# Substitutions in a minibinder against UPF0235 protein H7Z11_02255

The target was UPF0235 protein H7Z11_02255 from Leptolyngbyaceae.

Target sequence: MSILSVKVKPNARQQAMLYEDDGSLTVQLKASPVDGKANQELIQLLAEAFDVPKASVRIKTGSASKLKRIEIDR

Starting binder sequence: MERRVTYAGRDLTIRYRRRGDRWDVAVEVPGSPITYFFYLDERGRLLSPAAAAIMSRLHRDLLAAASEVVREAVAAEQ

Structure prediction before any mutation:
């Protein structure tokens, strides 16, 4: 089980993942932040990138914020 | 700078650029819409070793390929 600090940049042209030098993760998403679409894309992207089921990826805090705490069971 | 390398059975496109004391590296993986970015030192190591603890096996393979490219680029400057 891992807890990640993730900064989300929605409305991007491409999906991207950056390992920051402070140990956090910055993620670019194509989806807009409305109606939970960015959160849904974030979960799918992290599940794919870390090779885990979507159910293993949970937003712990910051659901309405660009700065999120994400739990990944792996 | 850009190189195409084969690592761990994957044909990767790796873009890299020195920014002072660090190297900015972008890795593109065939079949993936995600571009993976790393900040590496001149020895090809992550500037923050804490990030390594959360990496999947795929991400460690991408890092290893990026690291090799940086080490070769640094050697060529000498």
């Amino acid at each position: 089980m891992s807890i990640l600090s993730v900064k989300v940049k929605p409305n991007a042209r491409q999906q991207a993942m950056l390992y920051e030098d402070d140990g956090s993760l910055t993620v670019q998403l194509k989806a807009s932040p409305v109606d939970g679409k960015a959160n849904q894309e974030l979960i799918q992207l992290l599940a794919e990138a870390f090779d885990v089921p979507k159910a293993s990826v949970r937003i712990k805090t910051g659901s309405a914020s660009k700065l999120k705490r994400i739990e990944i069971d792996r | 700078m850009e190189r195409r390398v084969t690592y761990a059975g994957r044909d990767l496109t790796i873009r890299y650029r020195r920014r002072g004391d660090r190297w900015d590296v972008a890795v593109e993986v065939p079949g993936s819409p995600i571009t993976y970015f790393f900040y590496l030192d001149e020895r090809g190591r992550l500037l923050s070793p804490a990030a390594a603890a959360i990496m999947s096996r795929l991400h460690r393979d991408l890092l290893a390929a990026a690291s090799e490219v940086v080490r070769e680029a640094v050697a060529a400057e000498q």

All structures and binding outcomes described here were computed, not measured.

## The loop at binder position 34

Trial 1 changed binder isoleucine 34 to aspartate. The isoleucine had packed against target Ala16 and Leu45. The substitution left a binder predicted to be weaker than the starting design, the first baseline. Asp34 hydrogen-bonded to target Gln15 but gave up both packing contacts. A charged group probably suited this nonpolar patch poorly, and a new salt bridge between binder Arg22 and target Asp21 did not compensate.

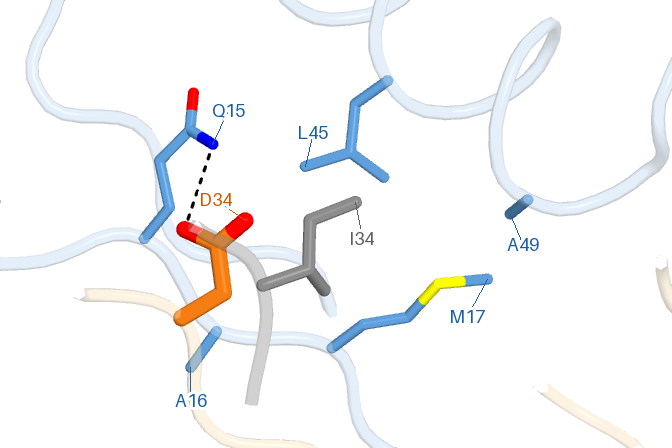
Isoleucine 34 to aspartate, with the old side chain gray, the new one orange, and target residues including Gln15, Ala16 and Leu45 blue. In every panel, a dashed line is a polar contact in that particular model; the text follows the consensus of the predictions, so the two can differ.

Trial 2 changed the same residue, binder isoleucine 34, to histidine. Compared with the baseline, this produced far looser predicted binding. The complex could not be modelled reliably, so any explanation was tentative, but a polar ring may have fitted badly against target Ala16 and Leu45.

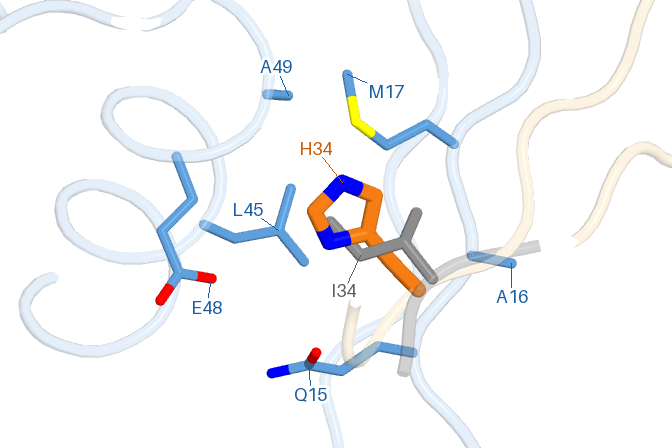
Isoleucine 34 to histidine, near target Ala16, Leu45 and Glu48.

## Helix 2, strand 4 and the loop before the strand

Trial 3 changed binder histidine 59 to phenylalanine in helix 2. The histidine had packed against target Tyr19, Ala49 and Phe50, and had hydrogen-bonded to Tyr19 and the Ala49 backbone. The variant outperformed the baseline in predicted binding and replaced it. Phe59 retained only the packing on target Tyr19. Elsewhere, binder Ser32 gained a hydrogen bond to target Glu48 and binder Tyr36 reached target Ala49, while other contacts disappeared. These mixed changes did not clearly explain the gain.

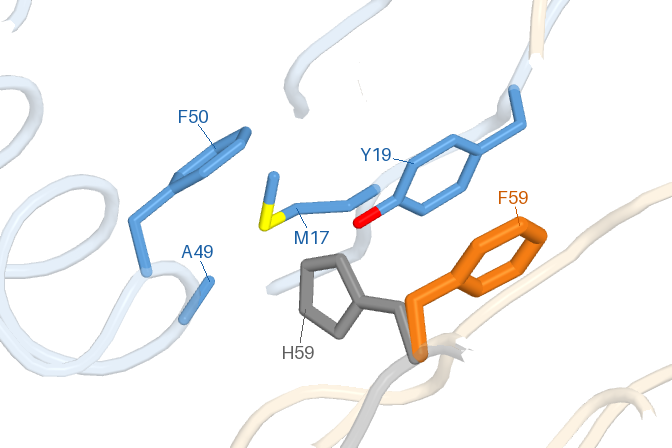
Histidine 59 to phenylalanine, near target Tyr19, Ala49 and Phe50.

Trial 4 combined two substitutions in binder strand 4, threonine 35 to isoleucine and phenylalanine 37 to methionine. The old residues had formed backbone hydrogen bonds with target Gln15, Met17 and Tyr19, and the phenylalanine had packed against target Ala16 and Leu18. For this variant the predicted affinity improved, and both substitutions entered the baseline. The backbone pairing survived, Ile35 added packing against target Gln14 and Ala16, and Met37 lay against target Leu18. Extra nonpolar contact along the paired strands may have helped, although neither substitution could be credited individually.

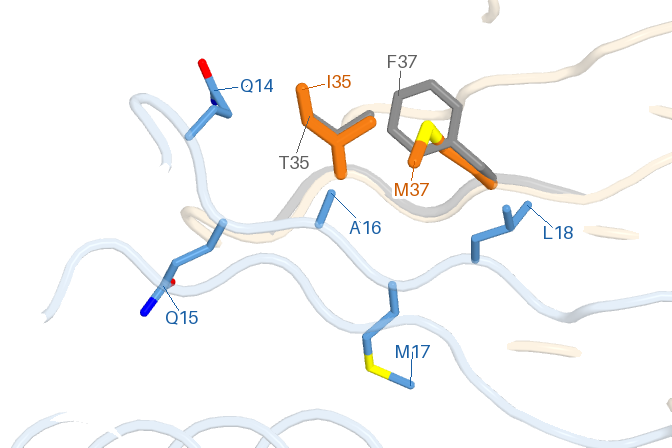
Threonine 35 to isoleucine and phenylalanine 37 to methionine, beside target residues Gln14 to Leu18.

Trial 5 changed binder isoleucine 34 to asparagine. By then the isoleucine touched target Ala16, Met17, Leu45 and Glu48. The prediction was sharply reduced binding. Asn34 hydrogen-bonded to target Gln15 and Glu48 and still touched Leu45, but lost Ala16 and Met17. All three polar replacements had fared worse than isoleucine, suggesting that hydrophobic packing mattered more here than hydrogen bonds.

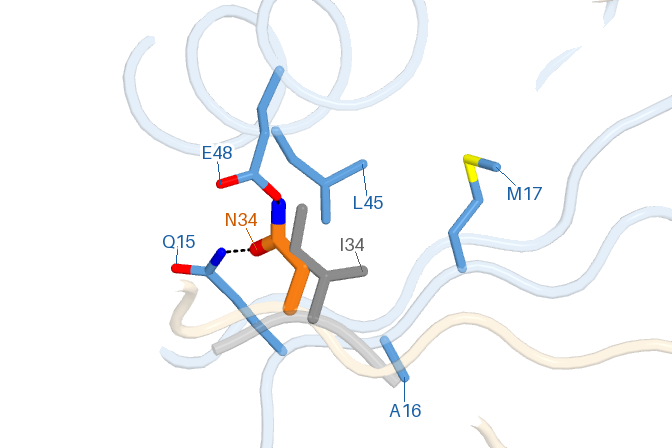
Isoleucine 34 to asparagine, near target Gln15, Leu45 and Glu48.

Trial 6 changed binder methionine 37 to proline. The methionine had packed against target Leu18 and formed backbone hydrogen bonds with target Met17 and Tyr19. With proline introduced, the computed verdict was severe impairment, and no dependable binding arrangement emerged. Proline lacks a backbone amide hydrogen and distorts strands, so it probably disrupted the pairing.

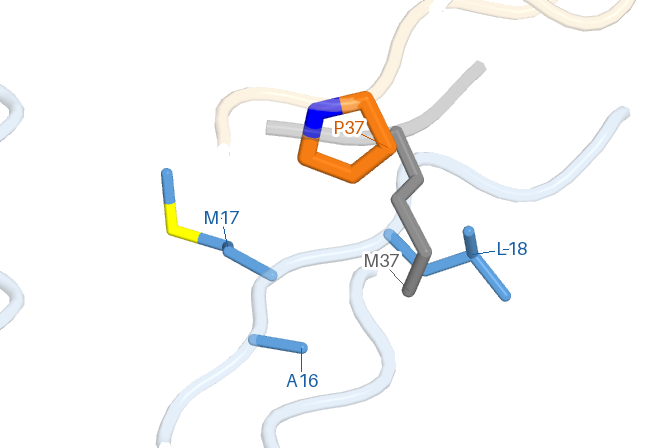
Methionine 37 to proline, beside target Ala16, Met17 and Leu18.

Trial 7 changed binder phenylalanine 59 to glutamine. The ring had touched only target Tyr19. The substitution left a binder predicted to be much stronger, which became the baseline. Gln59 packed against target Met17, Tyr19 and Phe50 and hydrogen-bonded to Tyr19 and the Ala49 backbone, although binder Met37 lost its backbone bond to target Tyr19. Histidine had made the same hydrogen bonds, so these alone could not explain the gain. The flexible glutamine may have combined them with a better fit.

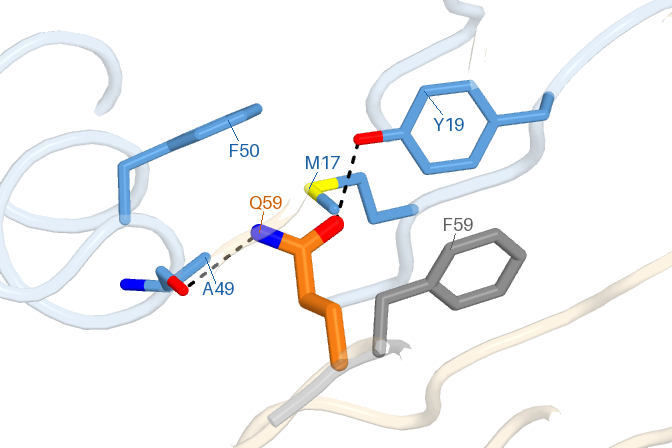
Phenylalanine 59 to glutamine, near target Met17, Tyr19, Ala49 and Phe50.

Trial 8 changed binder serine 32 to tyrosine. This loop serine had hydrogen-bonded to target Glu48. Relative to the baseline, the substitution produced looser modelled binding. Tyr32 found no consistent partner, and the neighboring binder residues Pro33 and Ile34 lost contact with target Gln15 and Glu48, respectively. The large ring probably could not place its hydroxyl where serine had.

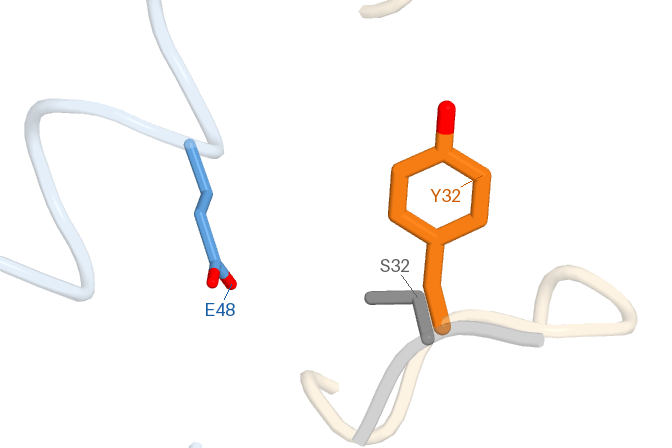
Serine 32 to tyrosine, shown with target Glu48.

Trial 9 changed binder glutamine 59 to arginine. The glutamine had packed against target Met17, Tyr19 and Phe50 and bonded to Tyr19 and Ala49. In predicted binding, the variant fell far short of the baseline. Arg59 only grazed target Tyr19, Glu48 and Ala49, and the hydrogen bonds were gone. A longer, charged side chain apparently could not settle into this largely nonpolar site.

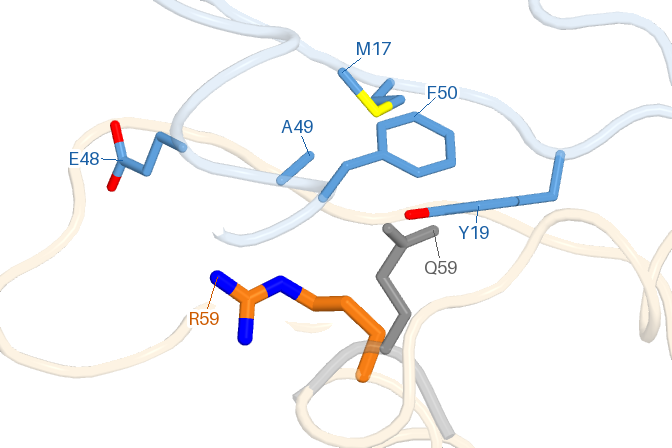
Glutamine 59 to arginine, near target Tyr19, Glu48, Ala49 and Phe50.

Trial 10 changed binder phenylalanine 38 to valine in strand 4. The ring had made only marginal contact with target Leu18 and Tyr19. For this variant the predicted affinity declined. Val38 touched the same residues just as lightly, so its contacts did not account for the result. The ring may have supported the binder's own fold.

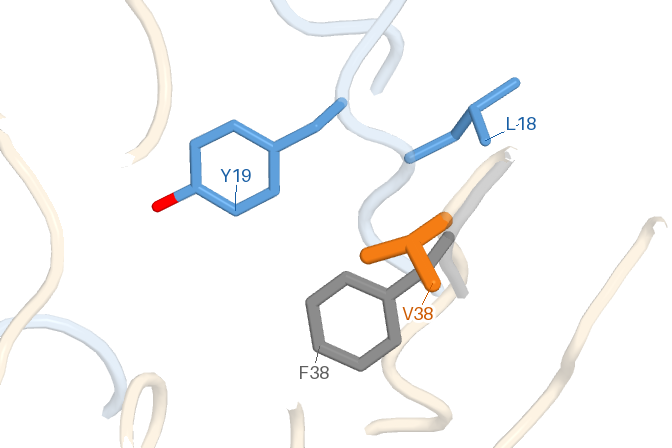
Phenylalanine 38 to valine, beside target Leu18 and Tyr19.

## The helices and the loops at binder positions 33 and 56

Trial 11 changed binder serine 56 to lysine, in the loop between helices 1 and 2. The serine had hydrogen-bonded to the backbone of target Ala49 and packed against Phe50. The prediction was greatly reduced binding. Lys56 kept the packing but lost the hydrogen bond and brought a positive charge close to target Arg74. Binder Gln59 also lost its bond to target Tyr19. Charge repulsion and the missing bonds probably both contributed.

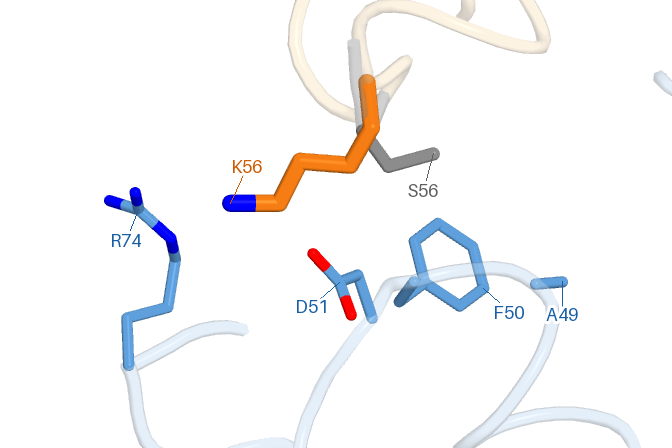
Serine 56 to lysine, near target Ala49, Phe50 and Arg74.

Trial 12 changed binder proline 33 to glutamine. The proline had rested against target Gln15. With glutamine introduced, the computed verdict was essentially no change, and proline was retained. Gln33 hydrogen-bonded to target Lys30 instead, apparently trading one modest contact for another.

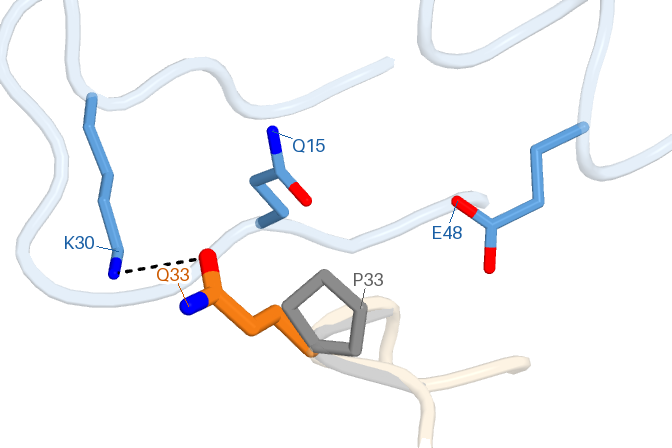
Proline 33 to glutamine, near target Gln15 and Lys30.

Trial 13 changed binder serine 56, the partner of target Ala49 and Phe50, to tryptophan. This left a binder predicted to be far weaker. Trp56 packed against target Phe50 and Arg74 but made no bond to Ala49. Binder Ala51 lost contact with target Tyr19, and binder Ile54 lost its backbone bond to target Arg74. The bulky ring probably displaced this part of the binder.

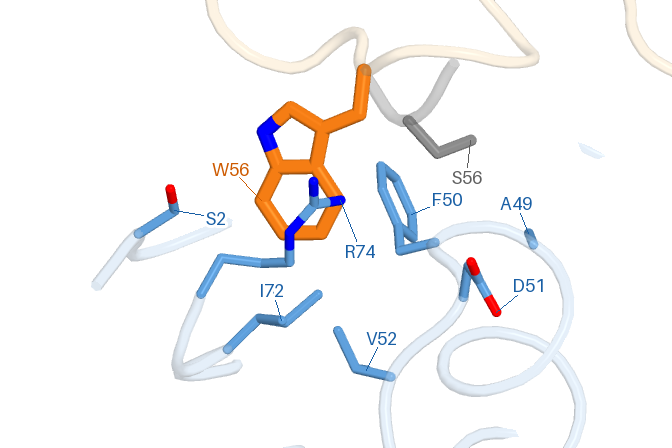
Serine 56 to tryptophan, near target Ala49, Phe50 and Arg74.

Trial 14 changed binder serine 56 to alanine, removing the hydroxyl beside target Ala49. Against the baseline, this produced looser predicted binding. Ala56 still touched target Phe50 but lost the hydrogen bond, and binder Gln59 no longer packed against that ring. The decline was smaller than with lysine or tryptophan, suggesting that both the hydroxyl and a small size mattered.

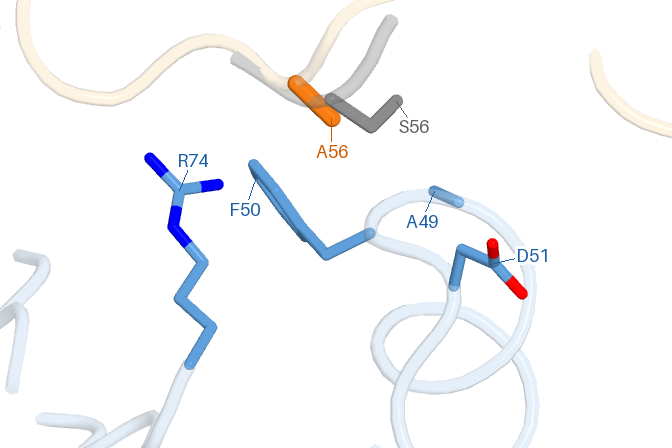
Serine 56 to alanine, near target Ala49 and Phe50.

Trial 15 combined binder isoleucine 54 to aspartate, in helix 1, with glutamine 59 to alanine. The isoleucine had packed against target Leu4, Tyr19 and Phe50, while the glutamine had engaged target Met17, Tyr19, Ala49 and Phe50. The variant underperformed the baseline by a wide margin in predicted binding. Asp54 kept only its packing on target Leu4 and the backbone bond to Arg74, and Ala59 touched only target Tyr19. Poorer coverage of the aromatic patch was a likely cause, but the two effects could not be separated.

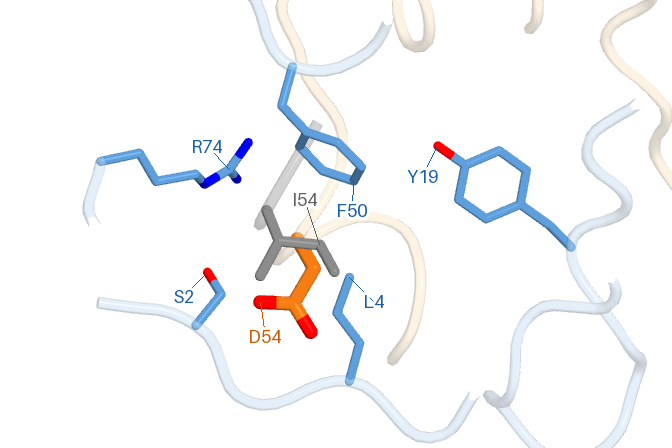
Isoleucine 54 to aspartate, near target Leu4, Tyr19, Phe50 and Arg74.

Trial 16 changed binder proline 33, which lay against target Gln15, to glutamate. For this variant the predicted affinity held roughly steady, and the baseline was kept. Glu33 formed a salt bridge with target Lys30, while binder Ile34 lost contact with target Ala16. As with glutamine, reaching that lysine seemed to bring no net benefit.

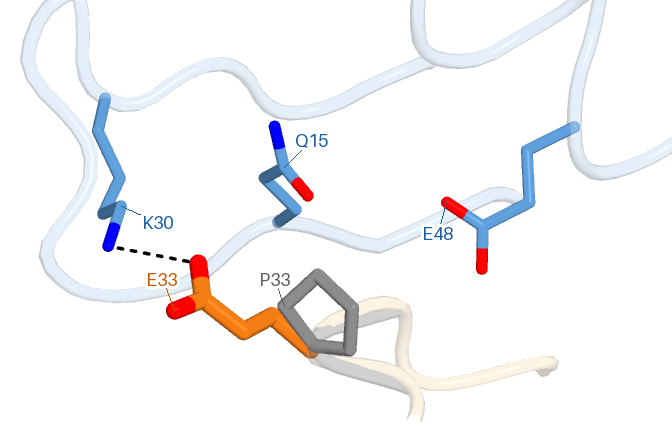
Proline 33 to glutamate, near target Gln15 and Lys30.

## The interface as a whole

The best design came from trial 7 and carried threonine 35 to isoleucine, phenylalanine 37 to methionine and histidine 59 to glutamine. Its interface was modelled with confidence, and it was predicted to bind far better than the starting design.

Final binder sequence: MERRVTYAGRDLTIRYRRRGDRWDVAVEVPGSPIIYMFYLDERGRLLSPAAAAIMSRLQRDLLAAASEVVREAVAAEQ

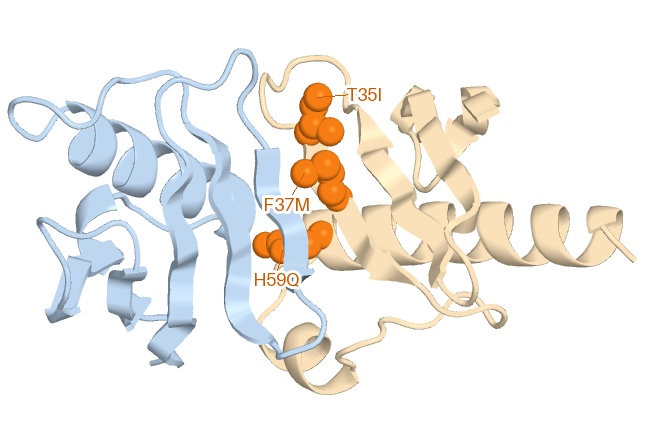
The final complex, with the target pale blue, the binder pale orange, and side chains that differ from the start as orange spheres.

The predictions favored a binder strand paired with the target backbone at Gln15 and Met17, flanked by hydrophobic side chains. These were binder Ile34 against target Ala16 and Leu45, and binder Ile35 and Met37, tested only together, along target Gln14 to Leu18. Phenylalanine was preferred to valine at binder position 38 despite its slight contact.

Around target Tyr19, Ala49 and Phe50, the predictions favored neutral side chains that both packed and hydrogen-bonded: glutamine at binder position 59 and the small serine at 56. Binder Ile54 covered the same aromatic patch, although its contribution was never isolated. Serine suited binder position 32, facing target Glu48, whereas position 33 tolerated proline, glutamine or glutamate.

In the binder, the predictions disfavored polar residues at 34, proline at 37, tyrosine at 32, bulk or loss of the hydroxyl at 56, and long, positively charged side chains at 56 or 59.